Researcher: An arginine in a loop, beside a greasy helical surface, is what stands out on this target, a DUF982 domain-containing protein from Mesorhizobium. What is the starting point?

Modeller: Both sequences are below, each numbered from its first residue. Every structure and binding outcome discussed here is computed; none is a laboratory measurement.

Target: MQDAFFAVPIIVETEITGEFRALSSASEAAIFMMERWPESRGPRFQAALQACTGLLSIAEHVENARRAFLTAAKEAGLNVKSVCKGRCSIAPLS

Starting binder: QNKSEKFRKKIRELFLEFIKDLQDYKKDPKKKKAKKALKNIAERLIDALDTFLDMFKDEKKKSEKKIREIYKELKDLLKKFLKKL

Computed backbone of the complex, before any changes:
């Protein structure tokens, strides 16, 4: 077990316009940061990478990693869509 | 170009191994085998990052420059982590 799953996935636009990726866990977020992050990184990138890789203290909470990713993403100008800005919609069946 | 992509895929593989070993270490931090495996993979990942940074240091593409900068940041994080380990 032990991948740290977010309560609400992060929905982030990739470097391909119109393409969005759902990041459901800290490790998925870390891989996105390594492979698909934009050129305009801000100073919060390193803290977010550290949080998402689990290199922080043992008392680390996955929601801290989610918040750190979102802060770094906003700073970098990434288009992030949160499904739970007050209400969550689940996609229909099939 | 193909060489850079191939190398980046290798670094991704090492990174995933590092994450797995880190999670195993966190389950039982007192276990010497888990700590030793984690240290070993972290050092291998750092070596791979260093090799990439040297091999592709002259690439001028913005996408390649971004990747090198991110790899430098990851290497710094890993080195700080190893000091605490």
């Amino acid at each position: 077990m032990q991948d740290a799953f977010f309560a609400v996935p992060i929905i982030v636009e990739t470097e391909i316009t119109g393409e969005f990726r759902a990041l459901s866990s800290a490790s998925e977020a870390a891989i996105f940061m390594m492979e698909r992050w934009p050129e305009s990184r801000g100073p919060r990138f390193q803290a977010a990478l550290q949080a998402c890789t689990g290199l922080l203290s043992i008392a680390e909470h996955v929601e801290n990693a989610r918040r750190a990713f979102l802060t770094a993403a906003k700073e970098a100008g990434l288009n992030v869509k949160s499904v739970c800005k007050g209400r969550c919609s689940i996609a229909p069946l099939s | 170009q193909n060489k850079s992509e191939k190398f980046r895929k290798k670094i991704r593989e090492l990174f995933l191994e590092f994450i797995k070993d880190l999670q195993d270490y966190k389950k039982d931090p007192k276990k010497k085998k888990a700590k030793k495996a984690l240290k070993n993979i972290a050092e291998r990942l750092i070596d791979a990052l260093d090799t990439f940074l040297d091999m592709f240091k002259d690439e001028k593409k913005k996408s390649e420059k971004k990747i090198r900068e991110i790899y430098k940041e990851l290497k710094d994080l890993l080195k700080k982590f190893l000091k605490k380990l």

Modeller: That arginine is target Arg41. In the starting model, binder helix 3 reaches it with Glu69 and Glu73, while Ile70 packs on it. Helix 1 covers target Ile31, Met34 and Thr53. Helix 2 makes no listed contact.

Researcher: The first variant pairs two helix 3 swaps, K66F and L77A. What do the old residues do?

Modeller: Lys66 hydrogen-bonds to the backbone of target Trp37 and packs on target Glu39; Leu77 packs on target Leu49 and Gln50. The double variant underperforms the parent sequence by a wide margin in silico, so the parent stays. The model finds no reliable placement for it, so there are no new contacts to read. Losing a charged group and a greasy one may both matter, but the swaps can't be separated.

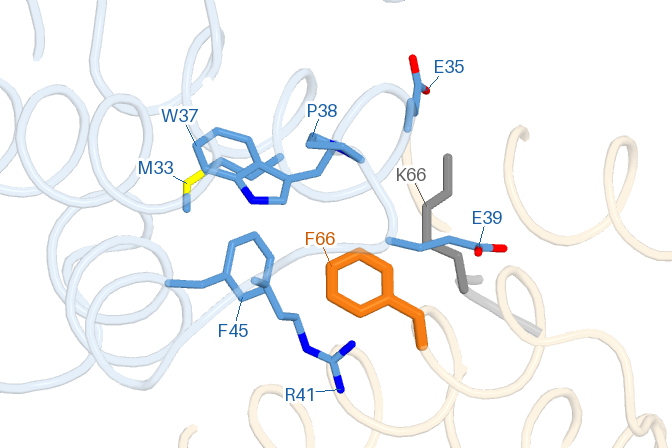
K66F beside target Trp37 and Glu39, with the old side chain gray, the new one orange and the target's residues blue. Only one of the repeated predictions is pictured each time, with dashes for its possible hydrogen bonds; the description keeps to bonds found in a majority of the models.

Researcher: Next is I70K, in the middle of helix 3.

Modeller: Ile70 packs on target Met34, Arg41 and Phe45. With lysine there, predicted affinity decreases greatly, and the parent sequence is kept. The binder has no dependable modelled position. A likely reason is that a positive charge suits neither the greasy neighbors nor Arg41.

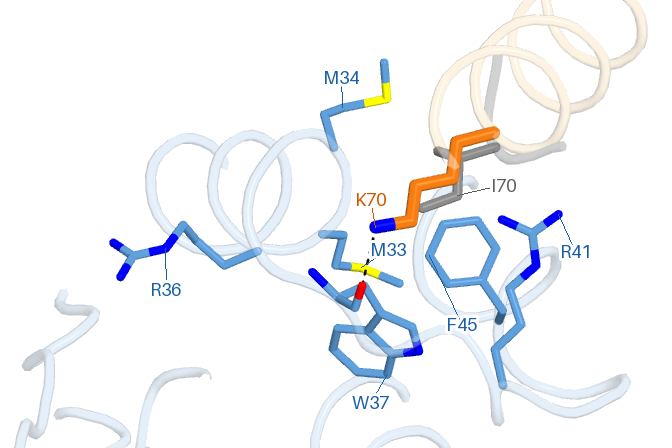
I70K near target Met34, Arg41 and Phe45.

Researcher: And F15N, on helix 1?

Modeller: Phe15 packs on target Ala30, Ile31, Met34 and Thr53. The swap is predicted to destabilize the complex severely, so the parent doesn't change. Again the pose is too uncertain to give contacts. Asparagine is smaller and polar, probably a poor replacement on such a greasy patch.

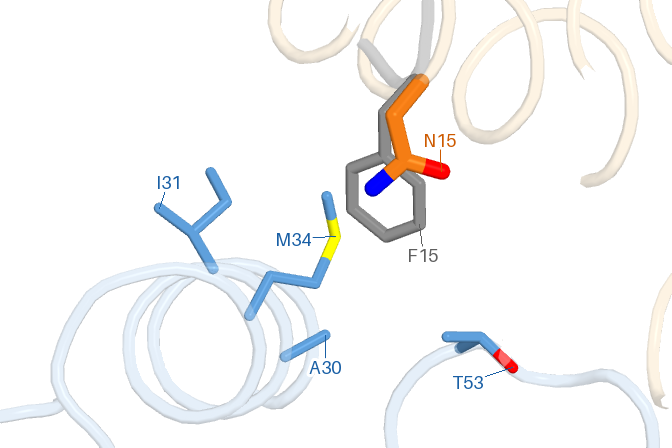
F15N laid onto the earlier design's pose, near target Ala30, Ile31, Met34 and Thr53.

Researcher: Another pair: L16A on helix 1 and E69D on helix 3.

Modeller: Leu16 packs on target Ile31, and Glu69 forms a salt bridge with target Arg41. The modelled interaction gets far weaker with both swaps, and the parent sequence stands. No trustworthy interface remains to compare. Alanine offers less greasy surface and aspartate is a shorter acid, but how much each contributes is unknown.

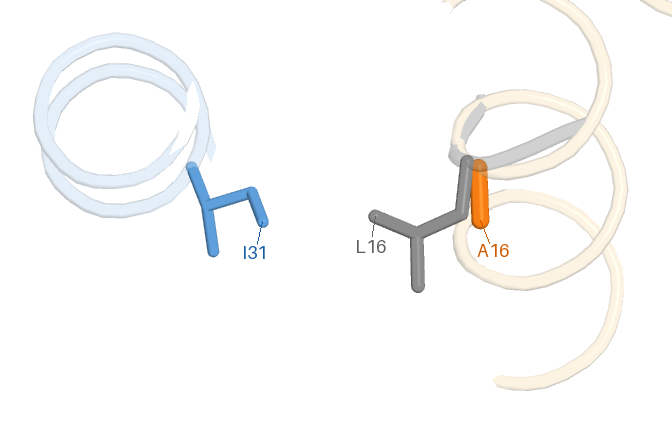
L16A laid onto the earlier design's pose, near target Ile31.

Researcher: Now I19R on helix 1, together with F81A near the end of helix 3.

Modeller: Ile19 packs on target Ser27 and Thr53; Phe81 packs on target Leu55. This variant outperforms the parent by a large margin in silico and becomes the new parent sequence. Arg19 forms a salt bridge with target Asp3, hydrogen-bonds to Ser27 and to the backbone of Thr53, and still packs on Thr53. Ala81 keeps packing on Leu55. The new charge pairing is a plausible source of the gain, though this variant alone can't assign credit.

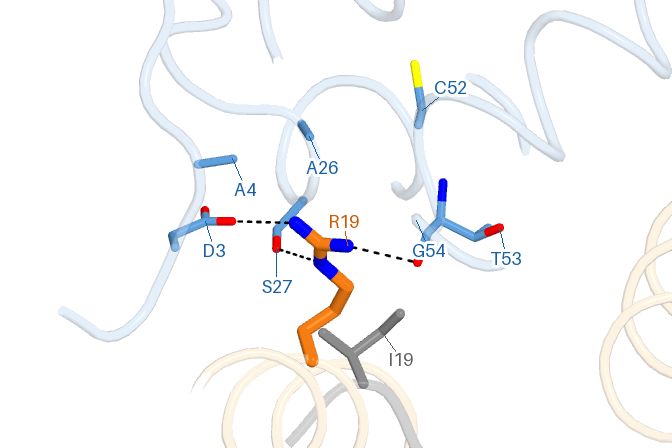
I19R near target Asp3, Ser27 and Thr53.

Researcher: Then A81F puts the phenylalanine back while Arg19 stays.

Modeller: Ala81 packs on target Leu55. Restoring phenylalanine is predicted to stabilize the complex further, and the swap is carried forward. Phe81 packs on Leu55, and binder Leu77 now does too, while Lys26 loses its hydrogen bond to the backbone of target Gly54. The larger aromatic probably covers Leu55 better. The parent now differs from the starting binder only by I19R, so the large gain can be traced to Arg19, not to Ala81.

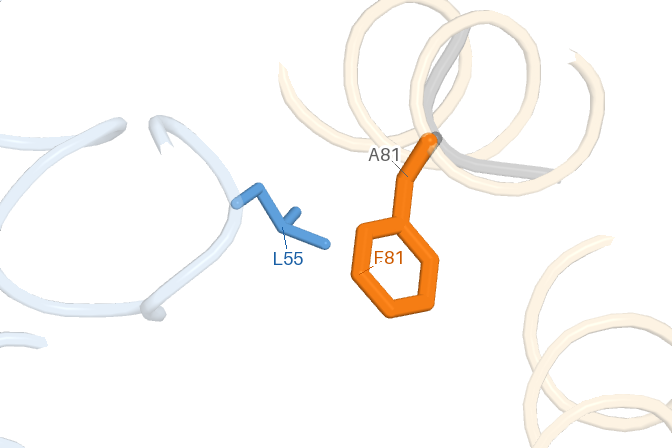
A81F beside target Leu55.

Researcher: What about L22N, further along helix 1?

Modeller: Leu22 packs on target Gly54. Predicted affinity decreases, so leucine stays in the parent sequence. Asn22 gains a hydrogen bond to the backbone of Gly54, but binder Tyr25 and Lys26 both lose their packing on target Ile58. That lost greasy contact may outweigh the new bond.

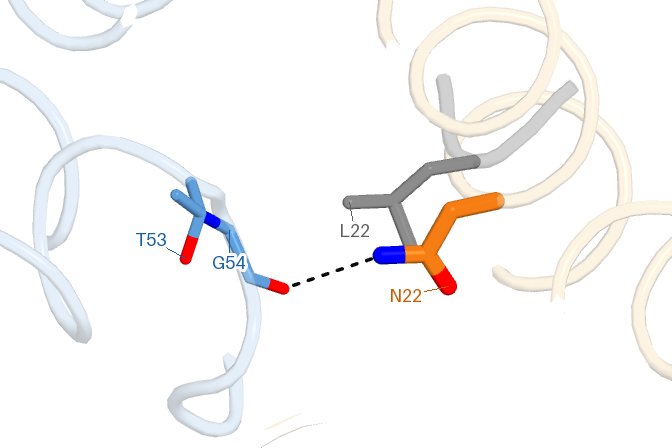
L22N near target Thr53 and Gly54.

Researcher: L74A is a helix 3 swap. Is Leu74 even at the interface?

Modeller: Only at its margin: it lightly grazes target Met34, Leu49, Thr53 and Leu55. Even so, the alanine variant is much worse than the parent in the predictions, and it is dropped. Its pose can't be trusted, so contacts don't show why. Alanine's smaller size may leave a gap.

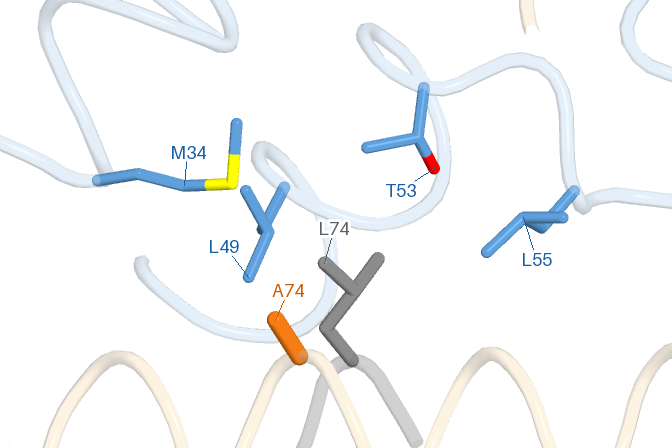
L74A near target Met34, Leu49, Thr53 and Leu55.

Researcher: Back at position 22, the swap is L22E.

Modeller: The parent's Leu22 still packs on target Gly54. Here the modelled interaction is essentially unchanged, and leucine is retained. Glu22 packs on Gly54 as well. Since an acid is tolerated, polarity alone doesn't explain the weaker result with asparagine.

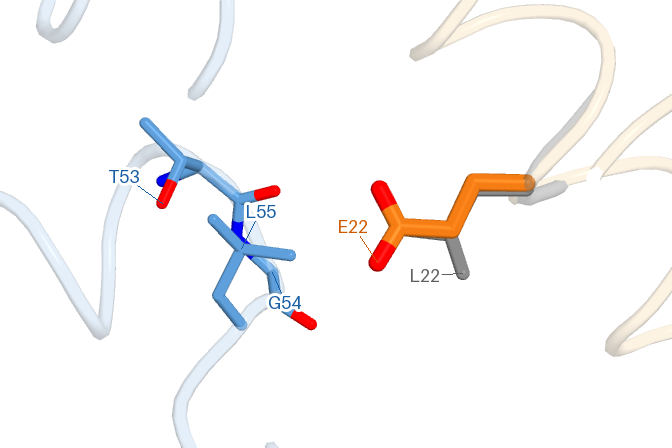
L22E near target Thr53, Gly54 and Leu55.

Researcher: E73L removes a negative charge from helix 3, not far from Arg41. What is Glu73 doing now?

Modeller: In the current parent it packs on target Phe45 and Leu49, without the salt bridge to Arg41 seen in the starting design. The leucine variant outperforms the parent in silico, and E73L is carried forward. Leu73 packs on Phe45, Gln46 and Leu49, though binder Leu77 gives up its own contact with Leu49. A greasy side chain likely suits Phe45 and Leu49 better than an acid does.

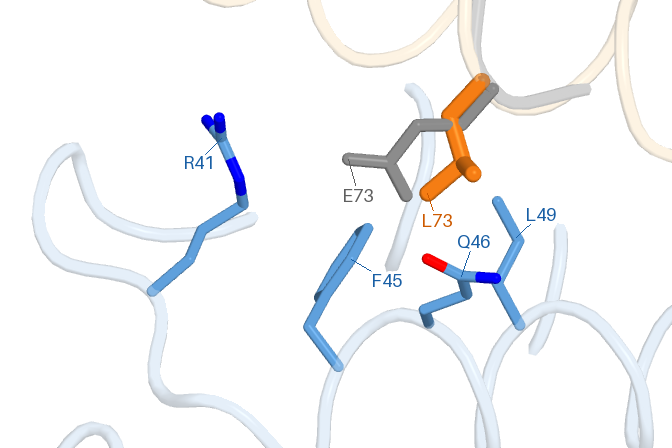
E73L near target Arg41, Phe45, Gln46 and Leu49.

Researcher: K27D reverses a charge on helix 1.

Modeller: Lys27 has no steady contact with the target. The swap leaves predicted affinity about where it was, and the parent sequence is kept. Asp27 has no steady contact either, which fits the flat result.

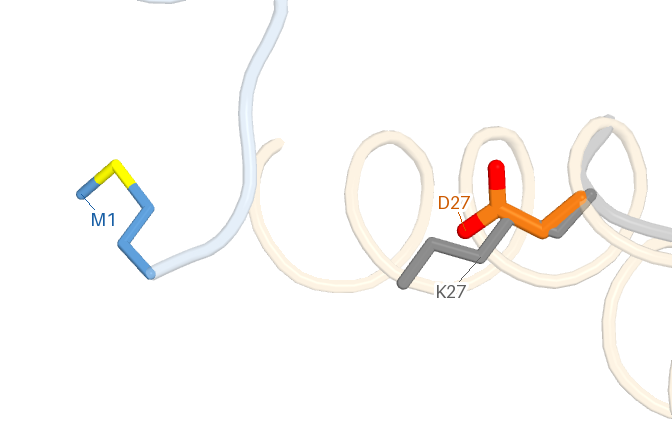
K27D, with target Met1 drawn nearby.

Researcher: Then Q23R on helix 1 comes with F81W on helix 3.

Modeller: Gln23 packs on target Gln2, and Phe81 on target Leu55. Together the swaps are predicted neither to stabilize nor to destabilize the complex noticeably, so neither is adopted. Arg23 only brushes target Met1 and Ala4, while Trp81 keeps packing on Leu55. Another large aromatic seems acceptable at 81, although opposing effects from the two swaps could be hidden.

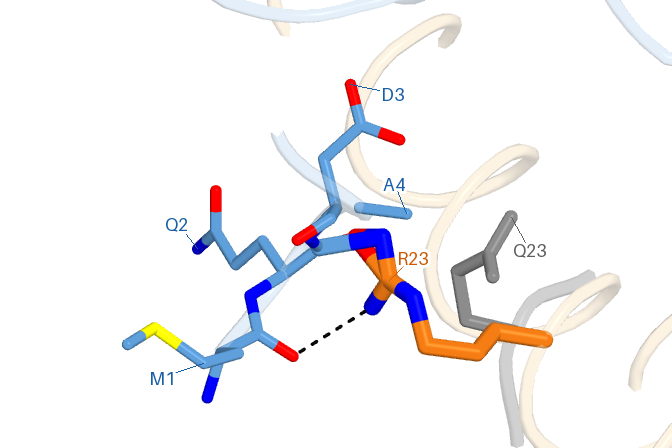
Q23R near target Met1, Gln2, Asp3 and Ala4.

Researcher: I70K returns, now with Leu73 in the parent.

Modeller: Ile70 has the same partners as before: target Met34, Arg41 and Phe45. The variant underperforms in silico, and isoleucine stays. This time there is a readable pose. Lys70 packs on Met34 and Phe45 but sits close to Arg41, a like charge. Nearby, Glu69 loses its salt bridge with Arg41 and Lys66 its hydrogen bond to the backbone of Trp37. Charge repulsion is a reasonable explanation.

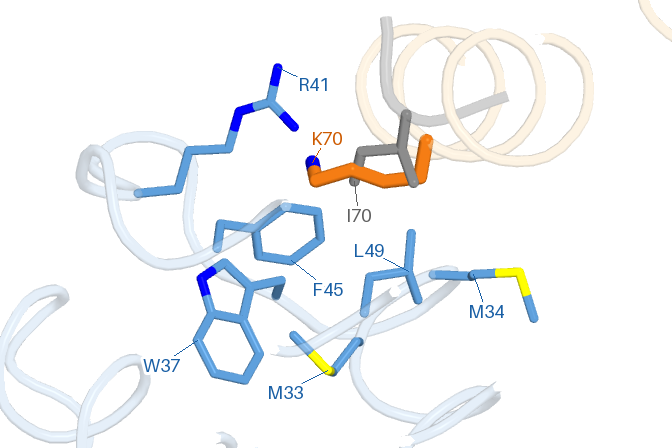
I70K in the updated parent, near target Met34, Arg41 and Phe45.

Researcher: And position 74 with a larger side chain, L74F?

Modeller: Leu74 lightly touches target Met34, Thr53 and Leu55. The modelled interaction holds level, and the parent sequence is unchanged. Phe74 packs more firmly on the same three residues, and binder Phe15 adds Ser27. The extra contact brings no predicted gain, but a large greasy group is evidently tolerated.

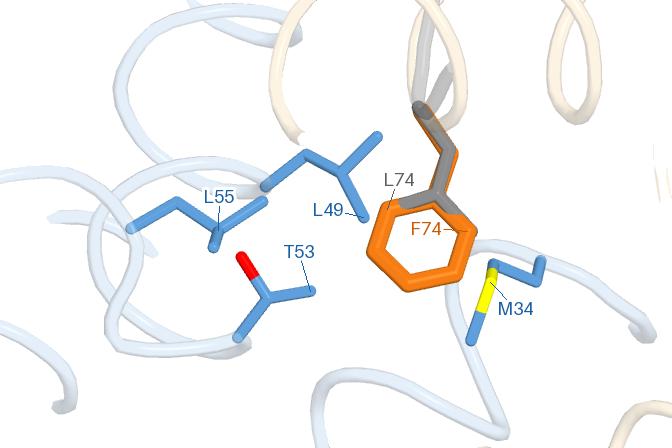
L74F near target Met34, Thr53 and Leu55.

Researcher: Now R8Y and R19Q, both on helix 1.

Modeller: Arg8 has no steady target contact. Arg19 has the salt bridge with target Asp3, the hydrogen bonds to Ser27 and to the backbone of Thr53, and packing on Thr53. Predicted affinity decreases, and both arginines are kept. Gln19 retains the hydrogen bonds but loses the salt bridge and the packing; Tyr8 still touches nothing steadily. The missing charge is the likelier cause, though R8Y isn't tested alone.

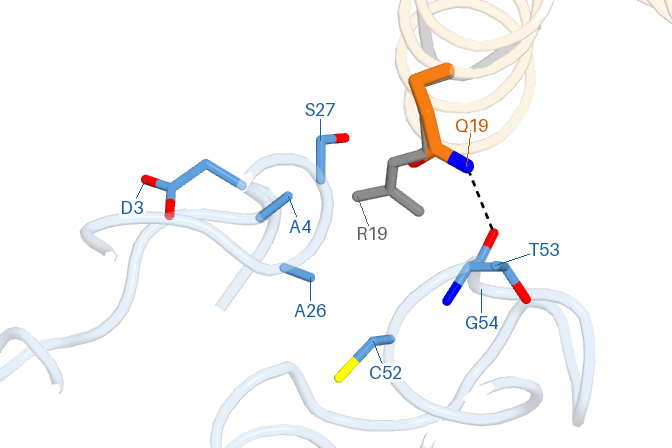
R19Q near target Asp3, Ser27 and Thr53.

Researcher: F15M trades an aromatic for a flexible greasy side chain.

Modeller: Phe15 packs on target Ala30, Ile31, Met34 and Thr53. The swap comes out level with the parent in the predictions, and phenylalanine remains. Met15 covers Ile31, Met34 and Thr53, losing only Ala30. Beside the F15N result, this suggests that greasy character matters more here than an aromatic ring.

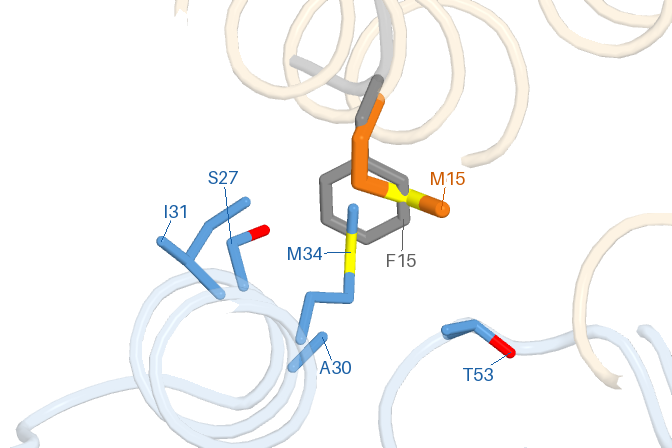
F15M near target Ala30, Ile31, Met34 and Thr53.

Researcher: L22F asks for more bulk at position 22.

Modeller: Leu22 packs on target Gly54. The predicted strength of the complex barely moves, so leucine stays. Phe22 reaches Ile58 as well as Gly54, and Lys26 gains a hydrogen bond to the backbone of target Glu60. Those additions don't translate into a predicted benefit, and the contacts don't say why.

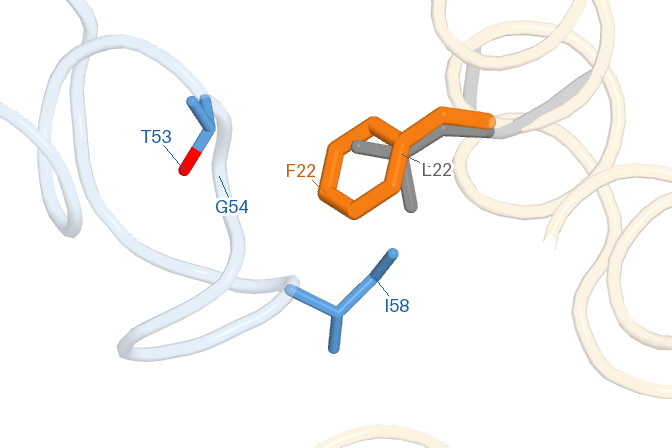
L22F near target Thr53, Gly54 and Ile58.

Researcher: And K27Y, at the position without a steady contact?

Modeller: Lys27 still has none in the parent. The tyrosine variant performs on a par with it in silico and isn't adopted. Tyr27 does pack on target Met1, but that single contact appears to add little.

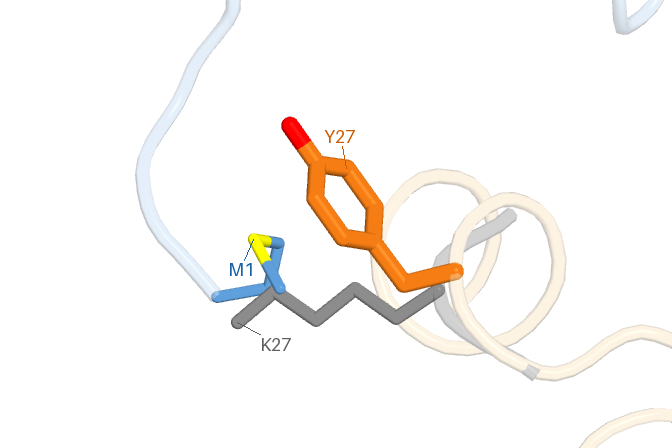
K27Y beside target Met1.

Researcher: I70M keeps position 70 greasy.

Modeller: Ile70 packs on target Met34, Arg41 and Phe45. The swap is nevertheless predicted to destabilize the complex, and isoleucine is kept. Met70 packs on the same three residues, and Lys62 even gains a salt bridge with target Glu39. The contacts don't explain the loss; side-chain shape may matter.

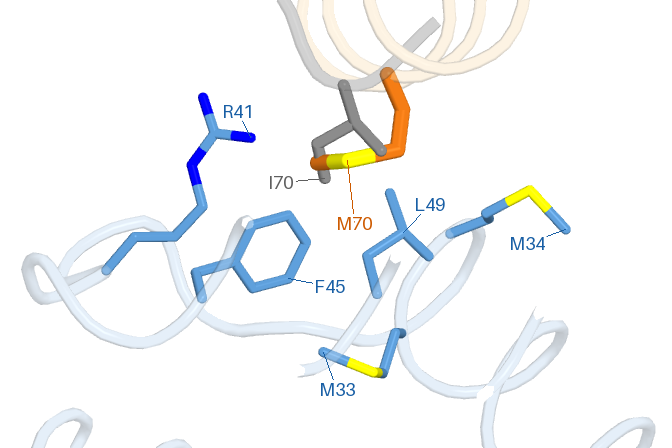
I70M near target Met34, Arg41 and Phe45.

Researcher: So which design is the overall best?

Modeller: The parent carrying I19R and E73L, which is predicted to bind far better than the starting binder.

Final binder: QNKSEKFRKKIRELFLEFRKDLQDYKKDPKKKKAKKALKNIAERLIDALDTFLDMFKDEKKKSEKKIREIYKLLKDLLKKFLKKL

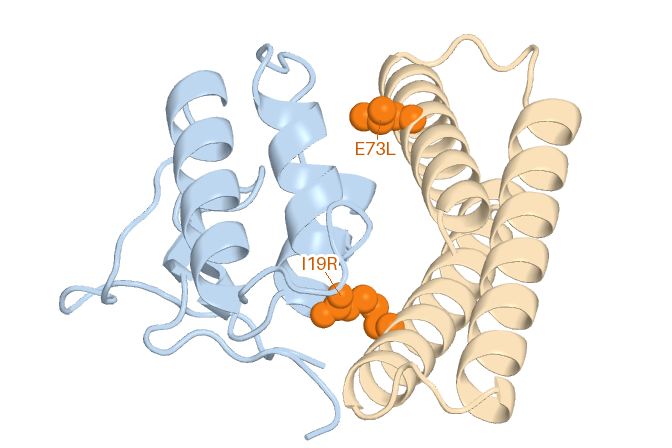
The whole final complex, target pale blue and binder pale orange, with the changed side chains, Arg19 and Leu73, as orange spheres.

Researcher: What does this target want from a binder?

Modeller: The predictions favor a greasy core with well-placed charges around it. On helix 1, position 15 needs a large greasy side chain: phenylalanine or methionine, not asparagine. Position 19 favors arginine, which can pair with target Asp3 and hydrogen-bond near Thr53. Position 22 accepts leucine, phenylalanine or glutamate, but asparagine is worth avoiding.

On helix 3, position 70 is strict: isoleucine beats methionine, and lysine beside Arg41 is a poor choice. Position 73 prefers leucine to glutamate, against Phe45 and Leu49. Position 74 needs bulk, leucine or phenylalanine but not alanine, and position 81 favors phenylalanine over alanine, with tryptophan apparently acceptable.

Keeping Leu16, Lys66, Glu69 and Leu77 is prudent, but their swaps are only tested in pairs, so their individual importance is unsettled. Position 27 appears to have little influence. More contacts alone don't guarantee a better prediction, and whether any of these designs really binds remains unknown.